The starting design is an 89-residue helical minibinder that sets two helices and the loop between them against an autophagy-related protein from Paramecium.

Target sequence: MKFKYKIQNSYEQRTQQSFNLIEKHGQMIPVIIELVLKSRWLKEIFNKHKQFQKMIVRETISVQDLFNTLKYKYYPQMTPTFGIFIYVGGNKLLLHNSFPKSLKEFYEQNKDSDGWLYLALTFQECYG

Starting binder: MSEKEEKKVEKKLEKLYKKQEKILDKLEKALADEDGDEEFDKYSKELKEVMFEVEEAGPDYYTPDEREVALQKRFYLLNQAMDARKARR

Computed backbone of the complex, before any changes:
Amino acid sequence: MKFKYKIQNSYEQRTQQSFNLIEKHGQMIPVIIELVLKSRWLKEIFNKHKQFQKMIVRETISVQDLFNTLKYKYYPQMTPTFGIFIYVGGNKLLLHNSFPKSLKEFYEQNKDSDGWLYLALTFQECYG
Amino acid sequence: MSEKEEKKVEKKLEKLYKKQEKILDKLEKALADEDGDEEFDKYSKELKEVMFEVEEAGPDYYTPDEREVALQKRFYLLNQAMDARKARR
Repeated sequence: MKFKYKIQNSYEQRTQQSFNLIEKHGQMIPVIIELVLKSRWLKEIFNKHKQFQKMIVRETISVQDLFNTLKYKYYPQMTPTFGIFIYVGGNKLLLHNSFPKSLKEFYEQNKDSDGWLYLALTFQECYG
Repeated sequence: MSEKEEKKVEKKLEKLYKKQEKILDKLEKALADEDGDEEFDKYSKELKEVMFEVEEAGPDYYTPDEREVALQKRFYLLNQAMDARKARR
């Protein structure tokens, strides 16, 4: 998967932006959140939302806290039959065994070379 | 960019957070009302619009703070309760 932020911004722009955020906001993690909207219905639900969202988040929260923050933000936009799944770097499913890690530890293990942590949020029907 | 503009944004966000709290109170009342499904859906739509206004009013990047997350969590839990009620019917 190719993140829209990477398509729209050069490597140098992305690196400079993450560096500036880290310098300005010490002890914060720069994160790119992108909504993967495969169906026309999902695209209509989220049509007012940005193609991607820049976040800065305290490095001391847990990965579970980050997951819950994103869930609380996006889940009410959908019907109850959808689940939220997060892919790290767009290809590696975020598993529950990562949840106890601090965001700092998780970032160091999964950050892109441009200094951003990339998370793709996917929405899958979870009937039944 | 200036301190003056930042204070304007903070005042706007404060008003929007207070508006979210009021709508959440209405959602709670609608959930307590056995016949409140239509009112719940109405206020849910209104709250989503205010949440979008918060996203637009803030800086280019999202910095979740404790107040905003708590308001989003309240909304999430109310939706779960309403979903469970609708499933029983």

In the binder's loop, Tyr61 lies against target Leu21, His25, Lys54 and Ile56, while Tyr62 forms backbone hydrogen bonds with a target strand. The binder's third helix covers the target's helical stretch from Lys71 to Pro76, and its second helix reaches target Lys48, Pro76 and Gln77.

Every structure here is computed, and every verdict reflects a predicted interface rather than a measured affinity. Each variant is built on and compared with the best design so far, called the reference.

## Variant 1: position 76

What does Tyr76→Lys do in the binder's third helix? It underperforms in silico by a wide margin. The tyrosine rests against target Lys71, Tyr72 and Tyr75, whereas the lysine variant cannot be placed reliably at all. A flexible, charged chain is probably a poor substitute for a ring on this partly aromatic surface.

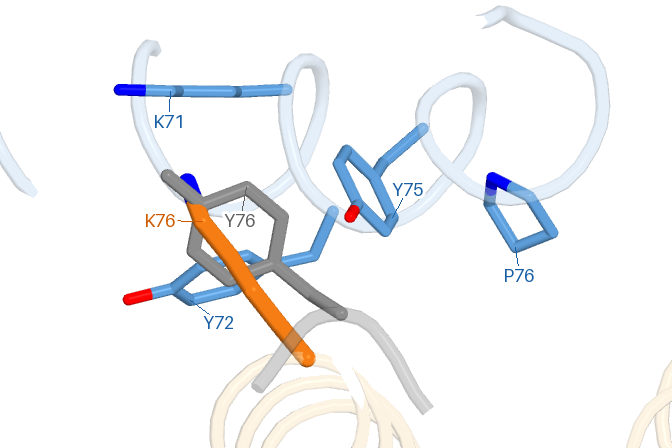
Tyr76→Lys near target Lys71, Tyr72, Tyr75 and Pro76, with the old side chain gray, the new one orange and target residues blue. The close-ups each come from a single predicted structure, whose polar contacts are dashed; some don't hold up in repeat predictions, and the text doesn't count them.

## Variant 2: position 64

How does Pro64→Gly fare in the binder's loop? It performs on a par with the reference and is not kept. Proline packs against target Met55 and Thr69, while glycine only grazes Ile56. A new salt bridge from binder Glu66 to target Arg58 may offset the loss.

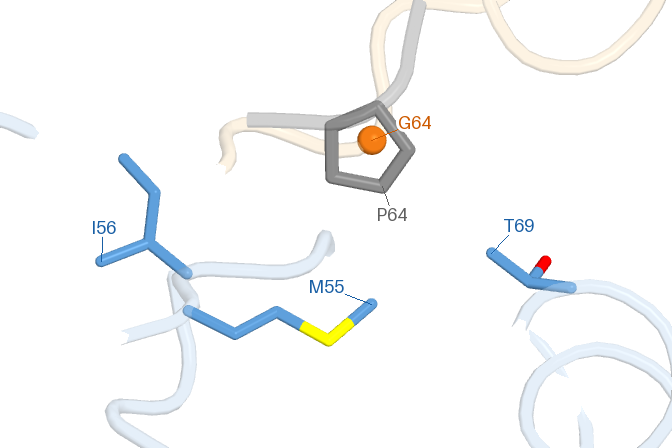
Pro64→Gly near target Met55, Ile56 and Thr69.

## Variant 3: positions 55 and 76

What follows from Glu55→Lys + Tyr76→Leu, in the second and third helices? The pair badly underperforms in silico. Binder position 55 makes only glancing contacts either way. Leucine keeps target Tyr72 and Tyr75 but trades Lys71 for Pro76, and binder Lys48 loses its hydrogen bond to the target backbone. Either the missing ring or a positive charge near target lysines could be responsible.

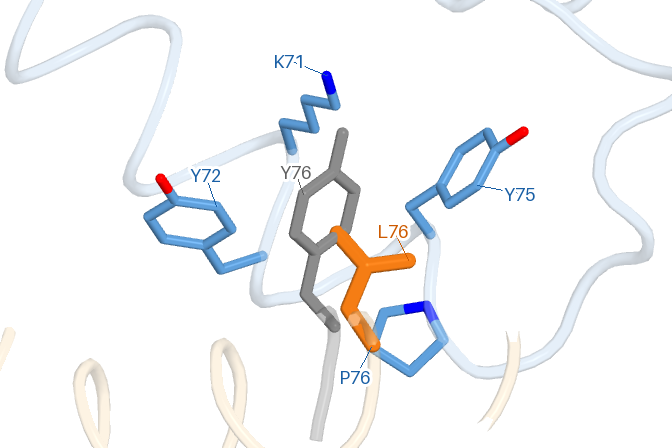
Tyr76→Leu near target Lys71, Tyr72, Tyr75 and Pro76.

## Variant 4: positions 48 and 75

How does Lys48→Arg + Phe75→Val compare, in the same two helices? This variant underperforms in silico. Binder Lys48 hydrogen-bonds to the backbone of target Pro76 and packs against Gln77, but arginine merely brushes Met78. Valine meets target Gln77 in place of Pro76, and binder Asp83 leaves target Pro80. A new salt bridge between binder Glu55 and target Lys73 apparently cannot compensate, though neither substitution can be blamed alone.

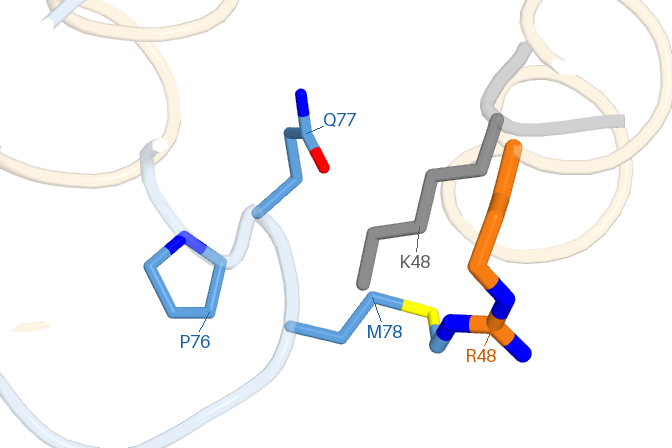
Lys48→Arg near target Pro76, Gln77 and Met78.

## Variant 5: position 73

What happens with Lys73→Ala in the binder's third helix? The variant underperforms the reference in silico. Both side chains pack against target Tyr72, so the contacts do not explain the drop.

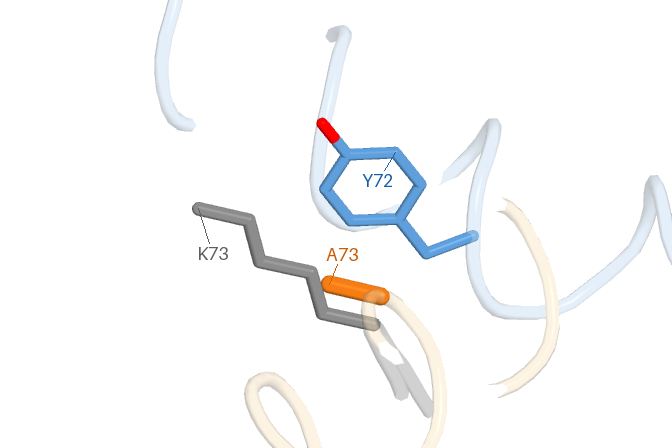
Binder Lys73→Ala beside target Tyr72.

## Variant 6: position 62

What is the effect of Tyr62→His in the loop? It outperforms in silico and becomes the reference. Histidine keeps the backbone hydrogen bonds to target Lys54 and Ile56 but gives up tyrosine's packing against Gln53, Met55 and Lys73. Meanwhile, binder Glu55 gains a hydrogen bond to target Gln53, and binder Asp60 settles against target Lys54. The smaller ring may let its neighbors fit more closely.

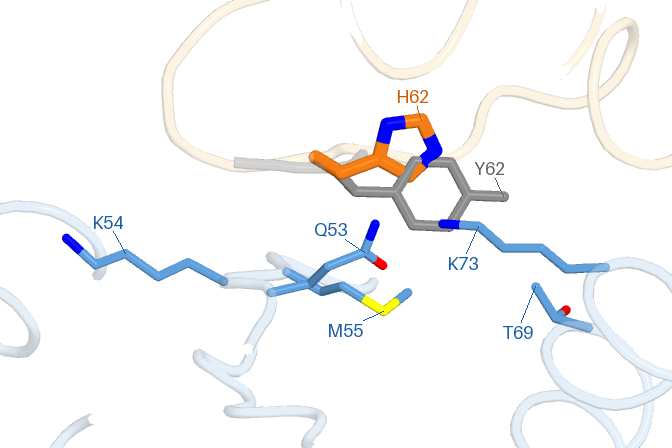
Tyr62→His near target Gln53, Lys54, Met55, Thr69 and Lys73.

## Variant 7: position 75

Where does Phe75→Ala, in the third helix, leave the design? It underperforms in silico. Phenylalanine covers target Pro76, which alanine hardly reaches, and rings generally pack well against proline. Binder Lys48 also loses its hydrogen bond and Asp60 its packing, although binder Asp83 gains a hydrogen bond to target Tyr75.

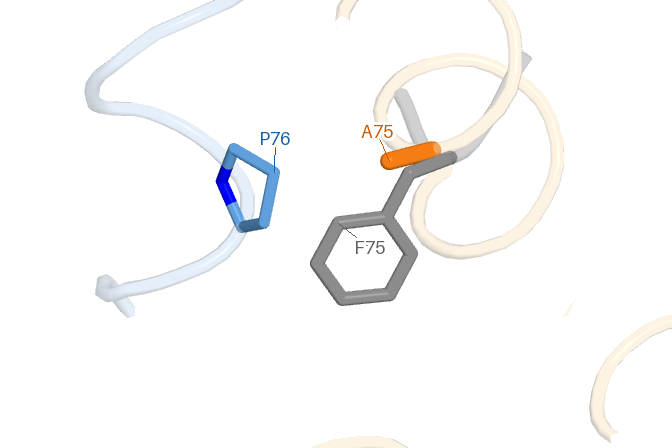
Phe75→Ala beside target Pro76.

## Variant 8: positions 52 and 61

How does the binder respond to Phe52→Lys + Tyr61→Phe, in the second helix and loop? The combination underperforms in silico. Binder position 52 moves from target Lys48 to His49. Without the hydroxyl, position 61 retains target Leu21 and Lys54 but loses Ile56 and the hydrogen bonds tyrosine now makes to Lys24 and His25. Those losses are a plausible cause, but the new lysine may contribute.

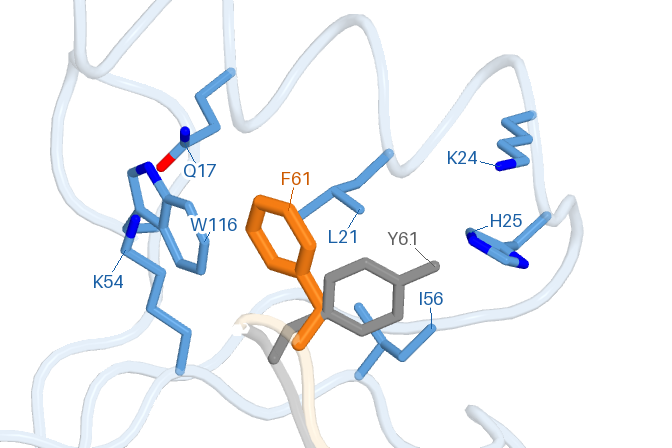
Tyr61→Phe near target Leu21, Lys24, His25, Lys54 and Ile56.

## Variant 9: position 55

What comes of Glu55→Asp in the second helix? The variant outperforms in silico and is carried forward, alongside His62. Glutamate's hydrogen bonds to target His49 and Gln53 give way to a salt bridge with target Lys73. The shorter side chain may hold its negative charge better placed for that lysine.

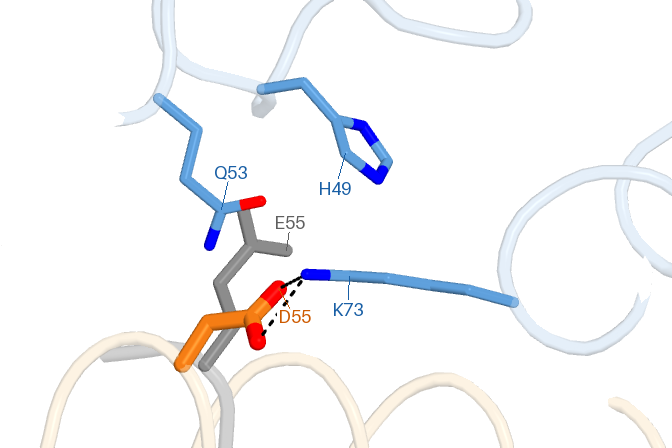
Glu55→Asp near target His49, Gln53 and Lys73.

## Variant 10: position 61

How does Tyr61→Leu perform in the loop? It underperforms in silico. Leucine packs against target Leu21, Lys54, Met55 and Ile56 but cannot hydrogen-bond to Lys24 or His25. Binder Asp60 also switches its salt bridge from target Lys54 to Lys50. Hydrophobic packing alone seems insufficient here.

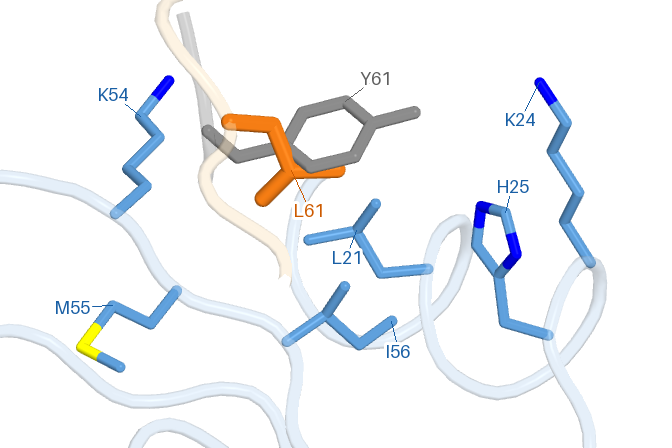
Tyr61→Leu near target Leu21, Lys24, His25, Lys54, Met55 and Ile56.

## Variant 11: position 76

What does Tyr76→Arg bring to the third helix? In silico it underperforms severely. Arginine keeps target Tyr72 but abandons Lys71 and Tyr75, forming a salt bridge with Asp65 and a hydrogen bond with Thr69. The binder shifts, rearranging the contacts of its Lys48 and pulling its Phe52 off target Lys48. The new polar contacts appear to come at the expense of the original fit.

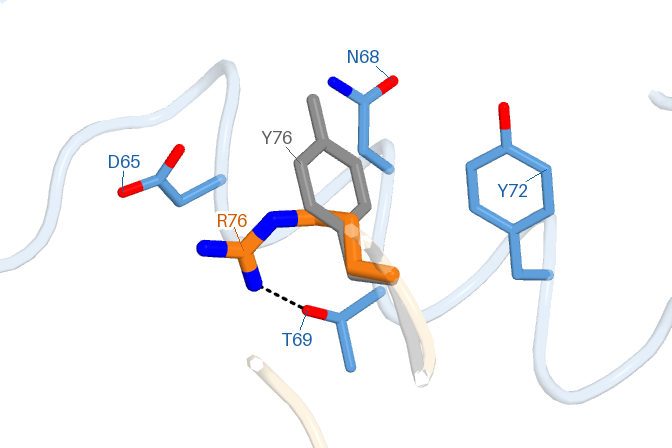
Tyr76→Arg near target Asp65, Asn68, Thr69 and Tyr72, with the old binder laid onto the new pose.

## Variant 12: position 60

What results from Asp60→Gln in the loop? The substitution underperforms in silico. Aspartate forms a salt bridge with target Lys54, which neutral glutamine scarcely contacts, so the lost charge pairing is the likely cause.

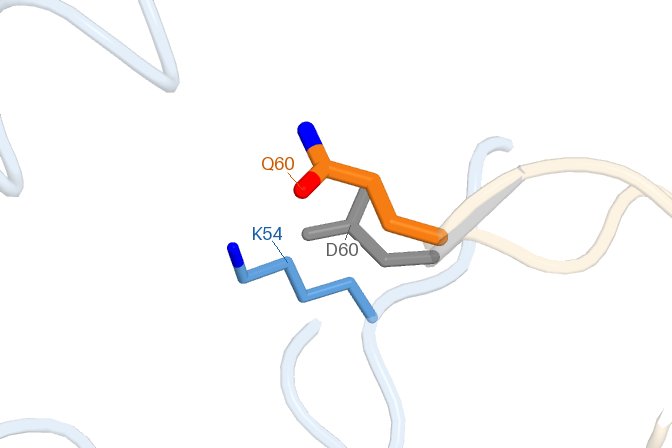
Asp60→Gln beside target Lys54.

## Variant 13: position 73

How does Lys73→Glu fare in the third helix? This charge reversal underperforms in silico. Contact with target Tyr72 survives, but the binder moves, lifting its Phe75 off target Pro76 and its Asp83 off target Pro80. Since alanine also falls short, lysine may help set the helix's position, though the contacts do not show how.

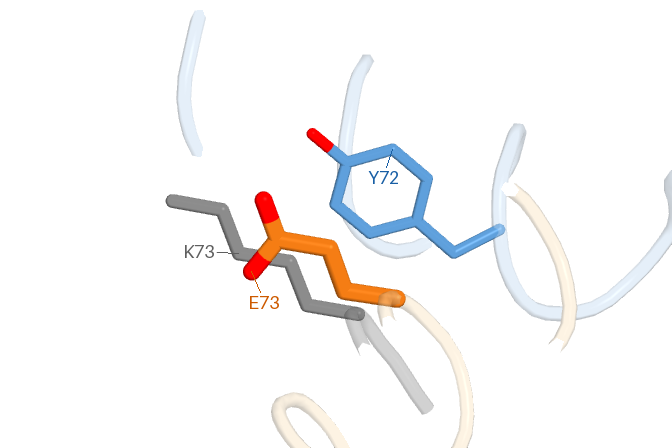
Binder Lys73→Glu beside target Tyr72.

## Variant 14: positions 6 and 83

What about Glu6→Arg + Asp83→Asn, in the first and third helices? The pair roughly matches the reference and is set aside. Binder position 6 loses a salt bridge with target Lys24, while asparagine packs against target Pro80 as aspartate does. Binder Tyr76 and Asn79 both gain contact with target Pro76, so gains and losses may cancel.

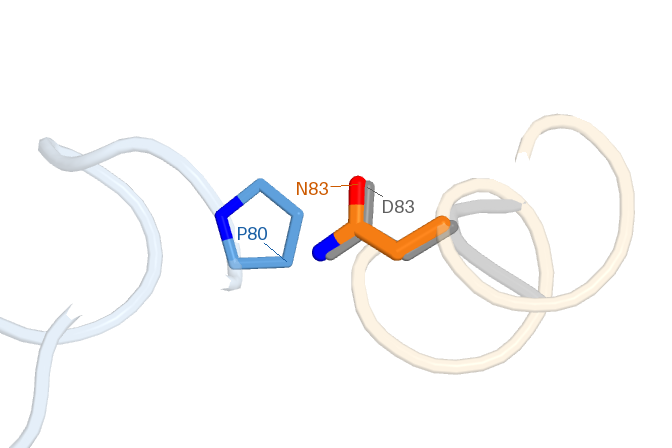
Asp83→Asn beside target Pro80.

## Variant 15: position 61

How does Tyr61→Gln compare in the loop? It underperforms in silico. Glutamine keeps only target Leu21, losing the remaining packing and the hydrogen bonds to Lys24 and His25. Taken with the leucine result, this suggests that the site favors a ring and a polar tip together.

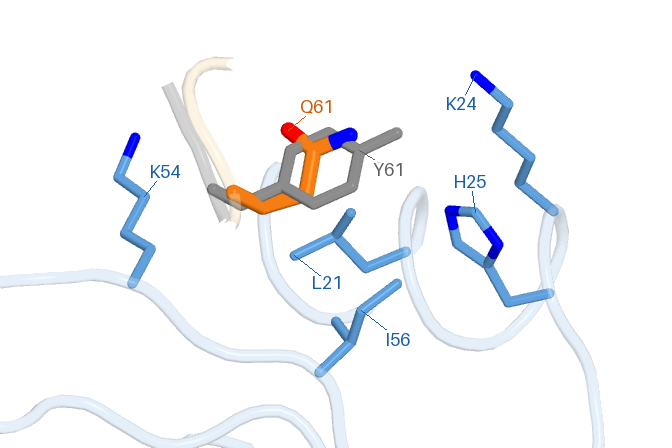
Tyr61→Gln near target Leu21, Lys24, His25, Lys54 and Ile56.

## Variant 16: position 76

What does Tyr76→Phe change in the third helix? The result is essentially a tie, and the reference keeps tyrosine. Phenylalanine packs against the same target residues, Lys71, Tyr72 and Tyr75. Given the lysine and arginine results, the ring appears to matter here and the hydroxyl very little.

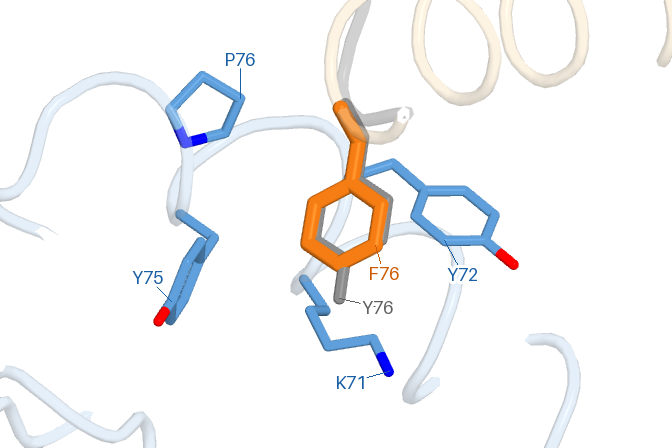
Tyr76→Phe near target Lys71, Tyr72, Tyr75 and Pro76.

## Variant 17: positions 52 and 83

What happens with Phe52→Leu + Asp83→Asn, in the second and third helices? Together they outperform in silico, and both are kept. Leucine adds target His49 to phenylalanine's contact with target Lys48, and asparagine stays on target Pro80. Binder His62 gains packing against target Gln53, while binder Tyr76 and Asn79 reach target Pro76. Those last two contacts also appear in variant 14 and may follow from Asn83, but neither substitution is tested alone.

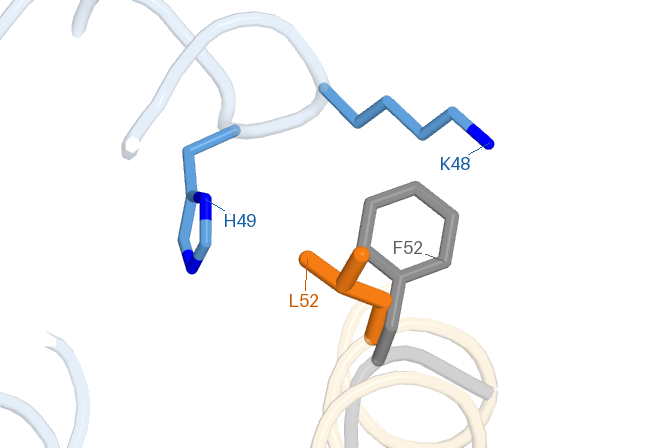
Phe52→Leu near target Lys48 and His49.

## The resulting design

The best design combines Phe52→Leu + Glu55→Asp + Tyr62→His + Asp83→Asn. It far outperforms the starting design in silico, and its interface is predicted with confidence.

Final binder: MSEKEEKKVEKKLEKLYKKQEKILDKLEKALADEDGDEEFDKYSKELKEVMLEVDEAGPDYHTPDEREVALQKRFYLLNQAMNARKARR

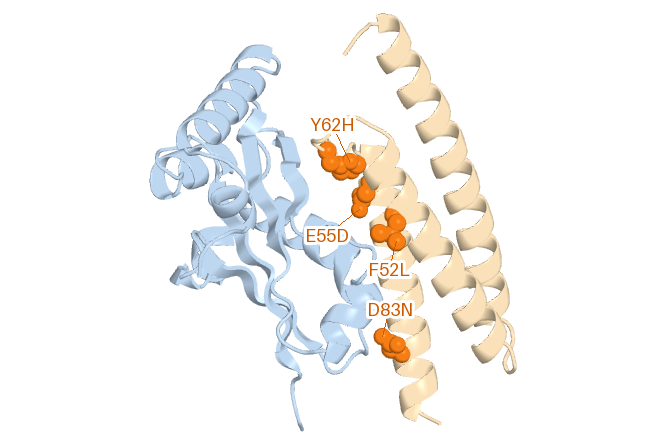
The whole final complex, with the target pale blue, the binder pale orange and side chains that differ from the start as orange spheres.

## What this target wants

The predictions favor aromatic side chains at three binder positions: tyrosine at 61, packing near target Leu21 and hydrogen-bonding to His25; phenylalanine at 75, over target Pro76; and tyrosine or phenylalanine at 76, against target Lys71, Tyr72 and Tyr75. They also favor aspartates at binder positions 55 and 60, paired with target Lys73 and Lys54, and histidine at 62, whose backbone bonds to the target strand.

Lysine is preferred at binder position 73, for unclear reasons. Binder Lys48, Leu52 and Asn83 suit the modelled interface, though their support comes only from paired substitutions, and position 64 tolerates glycine.

The predictions argue most strongly against a long, positive side chain at binder position 76. They also disfavor shrinking Phe75, neutralizing Asp60, or replacing Tyr61 with a residue that offers only its hydrophobic or only its polar character.